# Fitting a minibinder to a Heliobacteriaceae protein

The starting design is a helical, 64-residue minibinder resting against a mostly helical patch of its target, a Heliobacteriaceae protein containing a putative pyridoxamine 5'-phosphate oxidase domain.

Target sequence: MKLQEPSPPELRRLAESIAAEHSAMALAVSEGERANSPWLAPVYYVCRDFQFYFFSSPASRHGAAAGETPVEAAATVFNEPDDYGGIRGLQMAGTLAMVSDWKERSWATAAFGARFSFFSRFLREPRLMLELRKNELYRFAAREVWITENRTGFGRRYLYRPDGTE

Starting binder: MKLDEIAKLVDIEDFNEFVEKLIELQESEEEFLAALSAYIYRKENGSSPEEFLEKVEKYDEILK

The predicted pose of the binder on its target:
Amino acid sequence: MKLQEPSPPELRRLAESIAAEHSAMALAVSEGERANSPWLAPVYYVCRDFQFYFFSSPASRHGAAAGETPVEAAATVFNEPDDYGGIRGLQMAGTLAMVSDWKERSWATAAFGARFSFFSRFLREPRLMLELRKNELYRFAAREVWITENRTGFGRRYLYRPDGTE
Amino acid sequence: MKLDEIAKLVDIEDFNEFVEKLIELQESEEEFLAALSAYIYRKENGSSPEEFLEKVEKYDEILK
């Protein structure tokens, strides 16, 4: 009997709450012809259904690592508590792709405006929006979400799969 | 651009509701951004419905 094991719906809610507490994630990509040179970049994000959206220049190292065809990537969100028992975070594996659907980009643009005041300022002015148009939108789609929540599951990590299967 | 349909959205207070309805109406990202920008401006500055529609048209021209 796993008396202390959270149910899948509880794990989903916990992972969602952790993702909502943060504005940035560390995104890991692979560079080079053999995709074997790791690179790590912090990105601001908005999240829906464990799809993590961010804007970046396609000339950035992490943006250049992905096109419309998904590539393998990883991401983490974490806190820096004074107390070890306050550690909570996500370690994720999944795919990274550039978003080509304009309705999906429109949703993400609006979500960024709602989430970040600096971004809302860009949206208020058409000249500033032209600068936004120099960026592409990317989506990190989490396949595996590993949860640390030390206040209730000290020293344990829980796996949540957004699609529910393999 | 469907200014008469956009005018029906001008008084929506809920941002997410506005965005969802706007996405269904617009035919391009440029048209979406123009109306979104005008909506944000109106919420912050209190522009009239007429000023809102005027800004939508102006922003659409700039973004094309």

The binder's second helix meets target K103, S106, W107, A110 and A114. Its third lies across the patch, forming salt bridges to target R105, R124 and R133, and its fourth covers target P126, M129 and L130.

All structures and binding outcomes here are computed predictions, and none comes from an experiment. Each variant is made from, and compared with, the best design so far, called the parent.

## 1. D60Y

Binder D60, in helix 4, has no lasting contact with the target. Can a tyrosine there matter?

Prediction: The variant scores above the starting design and becomes the parent. Y60 also finds no steady partner, and binder E29 loses its packing against target R105, so the contacts do not explain the gain.

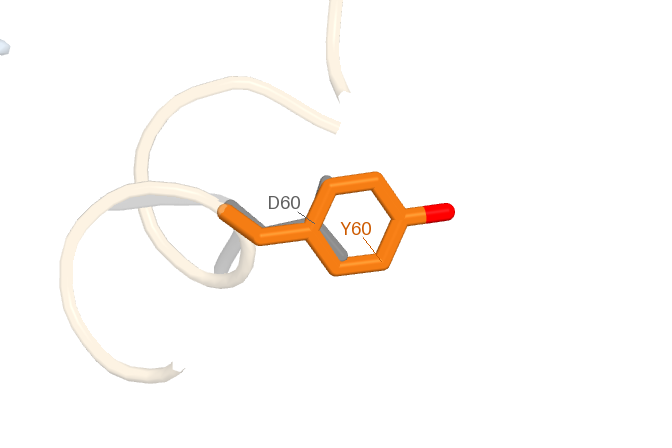
D60Y, with the old side chain gray and the new one orange; target residues, blue in close-ups, are too distant to appear. These views use one predicted model apiece and draw its polar contacts as dashes; only those that persist from model to model count as bonds in the text.

## 2. I23L

In helix 2, binder I23 rests against target K103, S106 and W107. What does its isomer leucine do?

Prediction: Predicted affinity rises, and I23L is kept. L23 stays against W107, loses S106 and makes a backbone hydrogen bond to K103. Leucine branches farther from the backbone, which may let the helix settle more comfortably.

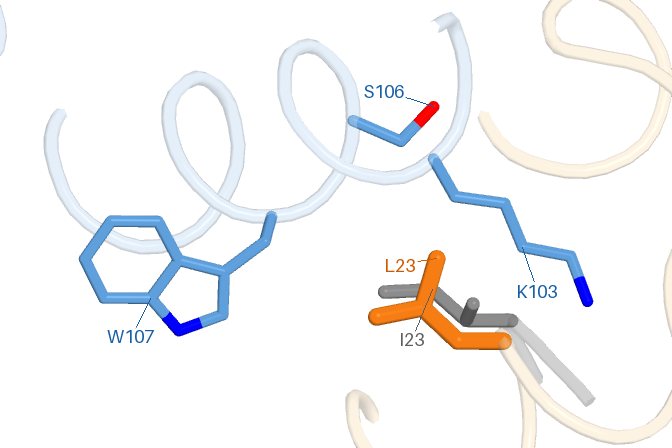
I23L beside target K103, S106 and W107.

## 3. F32I

Binder F32, in helix 3, lies over target S106 and A110. What happens with isoleucine?

Prediction: The variant scores far below the parent. I32 touches target W102 and S106 but not A110. The small target side chains probably leave room that a broad ring fills better.

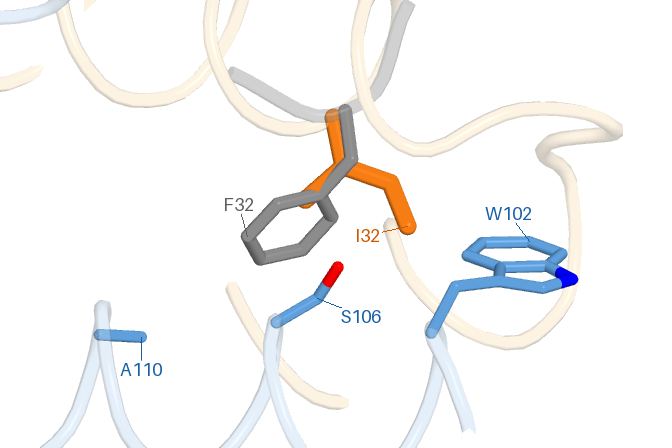
F32I with target W102, S106 and A110.

## 4. I40N

Binder I40, in helix 3, leans on target L123. How does polar asparagine fare?

Prediction: Predicted affinity falls. N40 only grazes target L123 and R124, and binder E44 loses its salt bridge to R124. An amide is likely a poor partner for leucine's nonpolar surface.

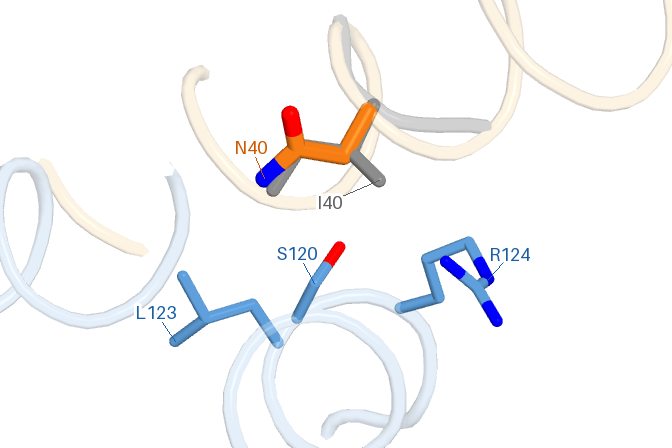
I40N near target S120, L123 and R124.

## 5. E27Y

Binder E27, in the loop between helices 2 and 3, just brushes target W102. What does an aromatic ring bring?

Prediction: The replacement is predicted to be damaging. Y27 still hardly reaches W102. Binder F32 gains contact with W102, while binder S37 loses target M129. The loop may be giving up a useful charge for little packing.

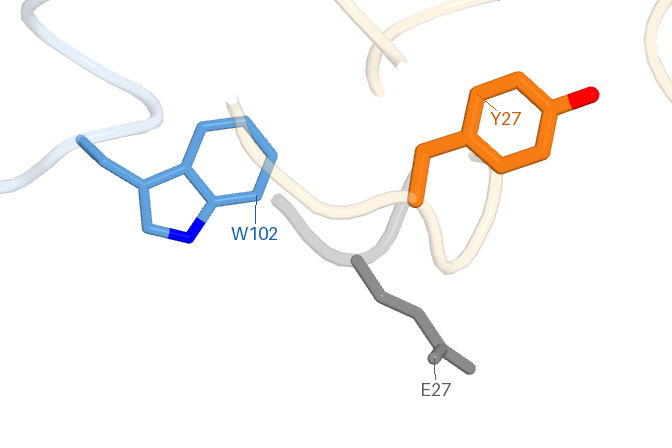
E27Y beside target W102.

## 6. S28W+E30Q

Binder loop residue S28 skims target W102, and E30 in helix 3 forms a salt bridge with target R133. What follows from tryptophan and glutamine?

Prediction: The variant scores far below the parent and cannot be placed reliably on the target. Crowding in the loop, the lost charge or both could be responsible.

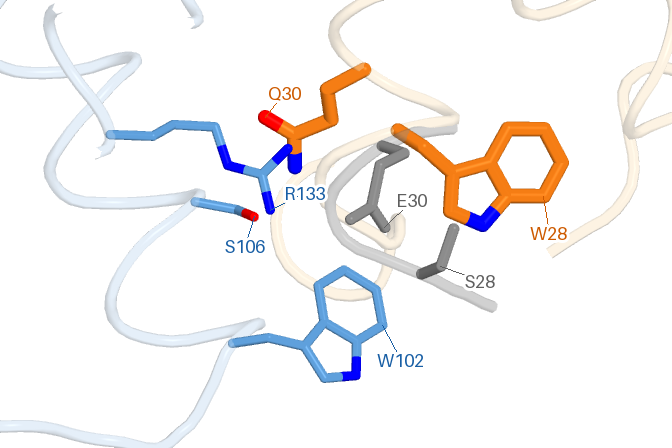
S28W+E30Q laid onto the parent's pose, with target W102, S106 and R133.

## 7. F32R+L33A

In helix 3, binder F32 covers target S106 and A110, while L33 meets target T109 and M129. How do arginine and alanine compare?

Prediction: Predicted affinity falls sharply, and the binder's position becomes uncertain. Adding a charge while removing nonpolar bulk plausibly disrupts the middle of the interface, though the two effects cannot be separated.

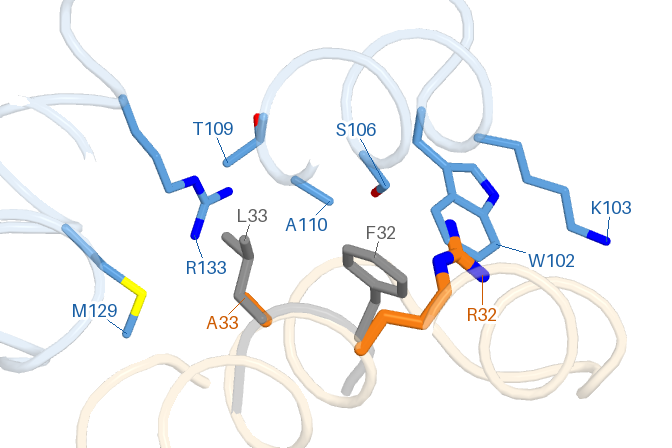
F32R+L33A laid onto the parent's pose, near target S106, T109, A110 and M129.

## 8. V19I

Binder V19, in helix 2, touches target A110. Does isoleucine's extra carbon change anything?

Prediction: The replacement is predicted to be tolerated, scoring about level with the parent, which stays. I19 touches the same alanine, suggesting that valine already supplies the available packing.

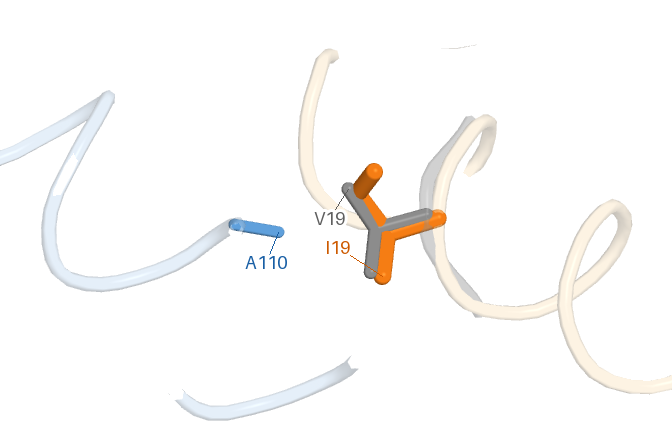
V19I against target A110.

## 9. F15L+F32L+I62L

Binder F15 in helix 2 contacts target A110 and A114, F32 covers target S106 and A110, and I62 in helix 4 meets target P126. What if all become leucine?

Prediction: The variant scores below the parent. L62 keeps P126, but L15 loses A114, L32 trades A110 for target W102, and binder L36 also loses A110. Thinner coverage of the alanines may be the cause, though no replacement is isolated.

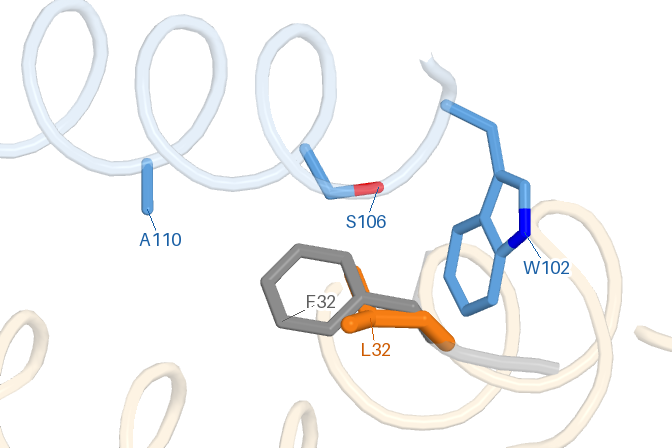
F32L with target W102, S106 and A110.

## 10. A7G+E20D

Neither binder A7 in helix 1 nor E20 in helix 2 steadily touches the target. What does shortening both do?

Prediction: Predicted affinity is essentially unchanged, and the parent stays. Glycine and aspartate generally favor helices less, but both remain outside the interface and no net cost shows.

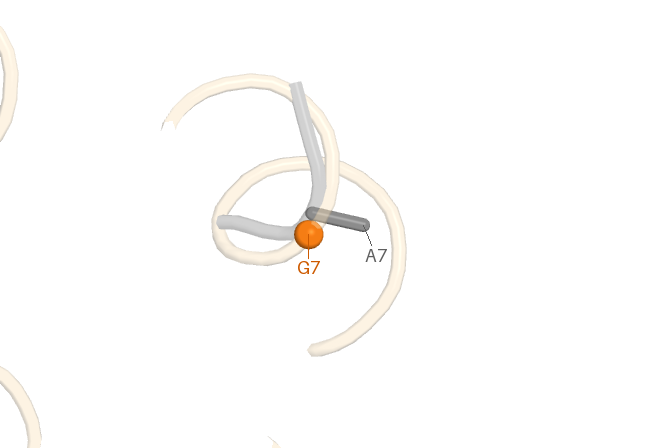
A7G, with no target residue near enough to draw.

## 11. L25V+Y59N

Binder L25 in helix 2 has no regular target partner, while Y59 in helix 4 rests on target P126. How do smaller residues fare?

Prediction: The pair is predicted to be advantageous, and both replacements carry forward. N59 still meets P126, and V25 stays off the interface. That contact apparently needs no ring, but the source of the gain is unclear.

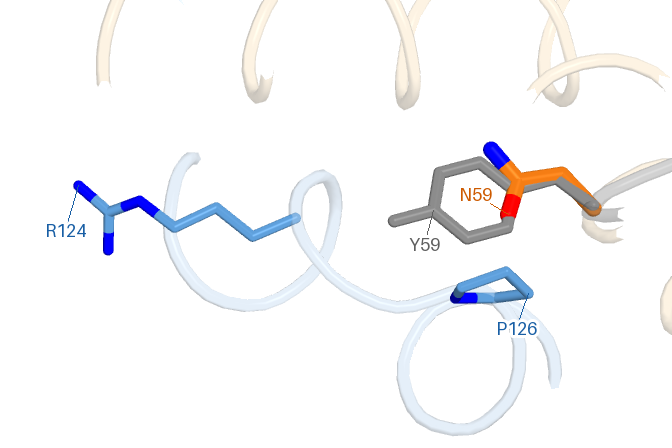
Y59N near target R124 and P126.

## 12. E30N+L63A

Binder E30 pairs with target R133. L63, in helix 4, lies against target P126, M129 and L130 and makes a backbone hydrogen bond to R133. What comes of trimming both?

Prediction: Predicted affinity falls. N30 offers R133 a hydrogen bond in place of the salt bridge, and A63 merely grazes L130. Either loss could outweigh a new contact between binder Y41 and target R124.

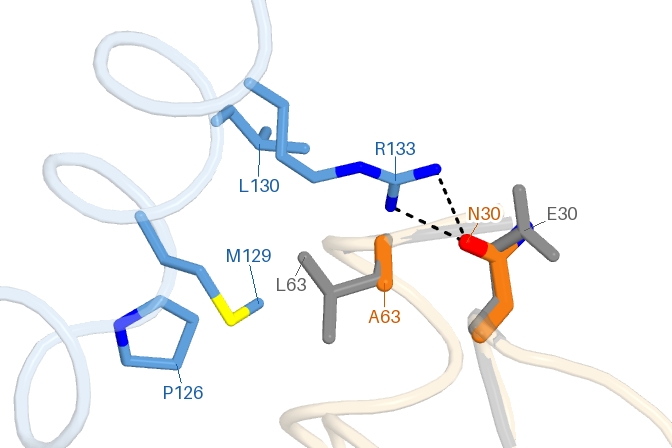
E30N+L63A with target P126, M129, L130 and R133.

## 13. E27L

Binder E27 sits at the fringe of target W102. How does nonpolar leucine do in this loop?

Prediction: The variant scores below the parent. L27 engages W102 no better, and binder E29, F32 and L33 lose packing against target R105, A110 and T109, respectively. As with tyrosine, a hydrophobic side chain may suit this loop poorly.

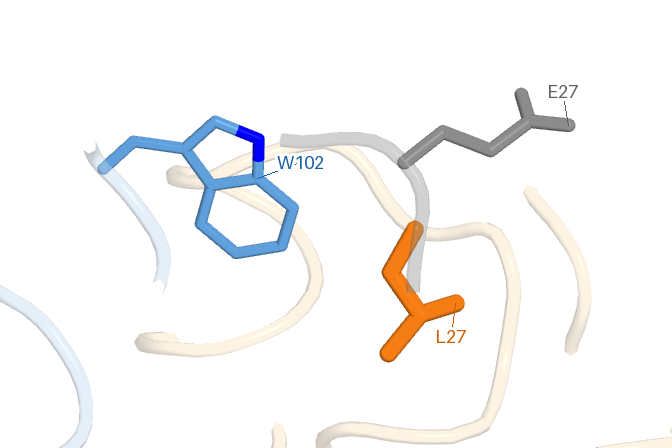
E27L beside target W102.

## 14. F15L+Q26Y+F32M

Binder F15 and F32 together cover target S106, A110 and A114, while loop residue Q26 lightly touches target W102 and K103. What if both rings go and the loop gains one?

Prediction: The combination is predicted to be damaging. L15 keeps both alanines, Y26 remains peripheral, and M32 exchanges A110 for W102. That shift echoes I32 and L32, hinting at position 32 without proving it responsible.

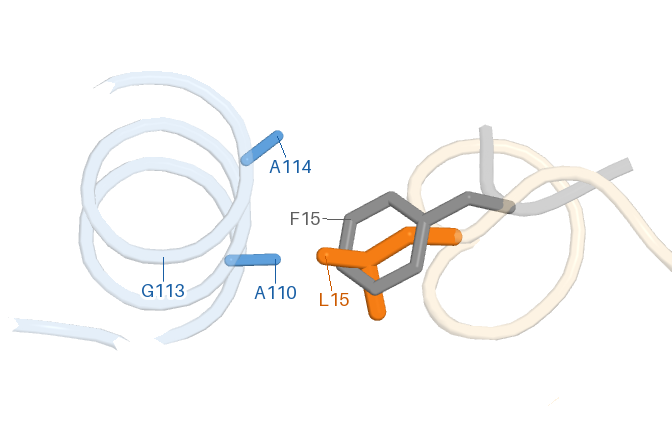
F15L with target A110, G113 and A114.

## 15. E27D+P49K+K58E

Binder E27 scarcely reaches target W102, and P49 and K58 in helix 4 lack stable target contacts. What do a shorter acid and two charge changes do?

Prediction: The variant scores about the same as the parent and is not kept. D27 still brushes W102, while K49 and E58 find no partners. Keeping the loop acidic may explain the contrast with tyrosine and leucine.

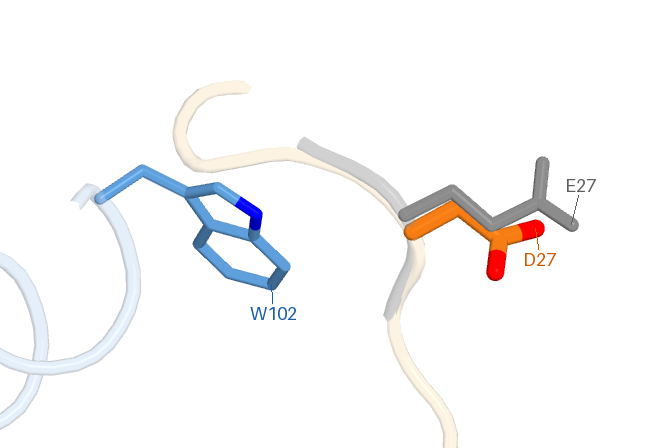
E27D beside target W102.

## 16. L36K+L63F

Binder L36 in helix 3 touches target A110, and L63 nestles among target P126, M129 and L130. What is the effect of lysine and phenylalanine?

Prediction: Predicted affinity falls steeply, and no dependable arrangement of the complex emerges. Lysine may bury an unpaired charge, or phenylalanine may overfill the leucine's site.

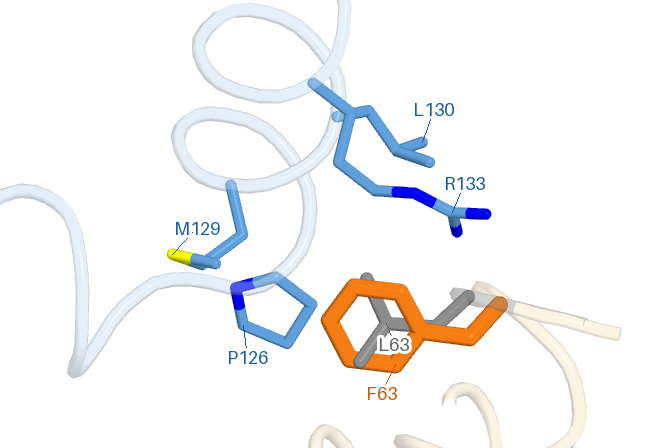
L63F with target P126, M129, L130 and R133.

## 17. E29L+E44W

In helix 3, binder E29 and E44 form salt bridges to target R105 and R124, and E29 also touches target W102. How do hydrophobic replacements compare?

Prediction: The variant scores below the parent. L29 contacts target R105 and S106, and W44 lies against R124, but both salt bridges vanish. Binder L23 also loses packing with target K103 and W107. Nonpolar contact seemingly cannot make up for the charge pairing.

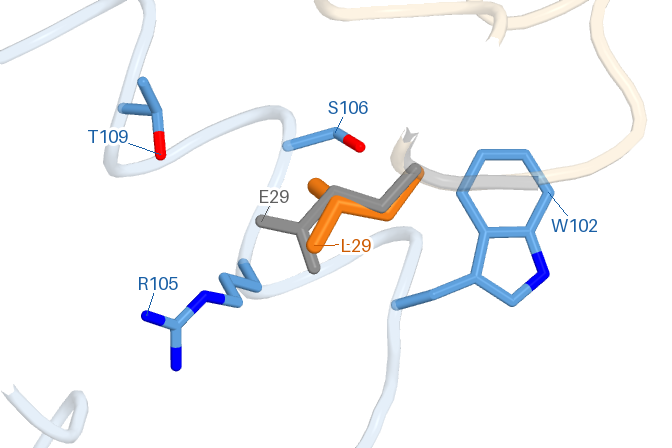
E29L among target W102, R105, S106 and T109.

## 18. A7G+Q26A+E27D

Binder A7 lies outside the interface, while Q26 and E27 skim target W102, with Q26 also brushing target K103. What happens when all three shrink?

Prediction: Predicted affinity rises, and all three replacements are kept. A26 now sits against W102, D27 still only skims it, and G7 has no steady contact. A smaller residue 26 may let the loop approach the ring, although Q26A is never tested alone.

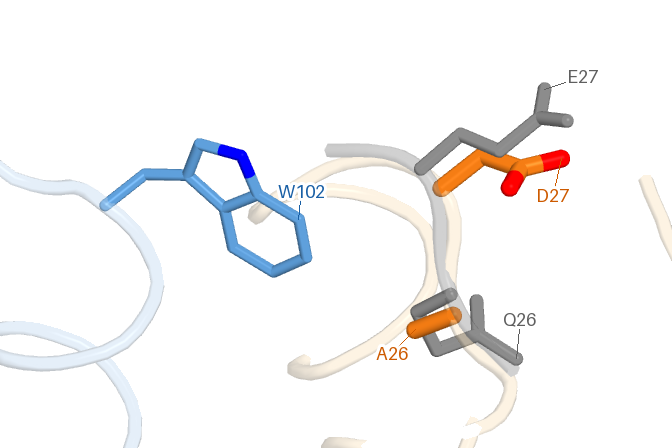
Q26A+E27D beside target W102.

## The resulting design

The best design is variant 18, carrying A7G+I23L+L25V+Q26A+E27D+Y59N+D60Y. It scores far above the start, and its interface is predicted with confidence.

Final binder: MKLDEIGKLVDIEDFNEFVEKLLEVADSEEEFLAALSAYIYRKENGSSPEEFLEKVEKNYEILK

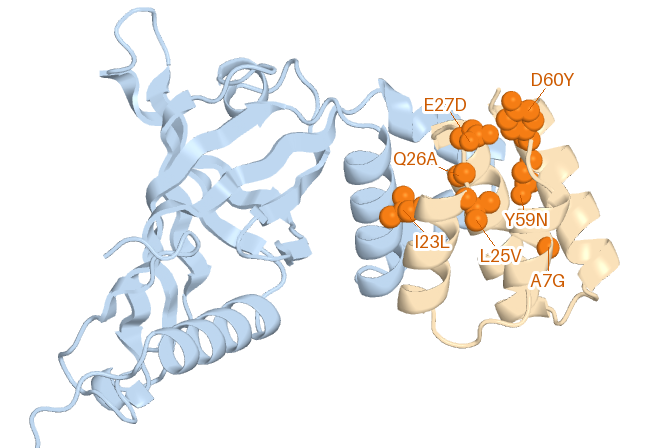
The final complex, with the target pale blue, the binder pale orange and side chains that differ from the start as orange spheres.

## What this target wants

The predictions favor a nonpolar center. Binder F15, V19, F32 and L36 surround target A110, and every variant lacking F32 scores lower, whereas position 19 accepts valine or isoleucine. Around them, binder L23 meets target K103 and W107, L33 meets T109 and M129, I40 meets L123, and L63 meets P126, M129 and L130.

At the rim, they favor acidic binder residues at 29, 30 and 44, opposite target R105, R133 and R124, with binder S37 hydrogen bonding to the target backbone. Near target W102, the preferred binder loop has a small residue at 26 and an acid at 27.

The clearest things to avoid are isoleucine in place of the ring at 32, polar asparagine at 40 and large hydrophobic residues at 27. Combined replacements also argue, less directly, against charges in the center, bulk at 28, resizing L63 and giving up the salt bridges.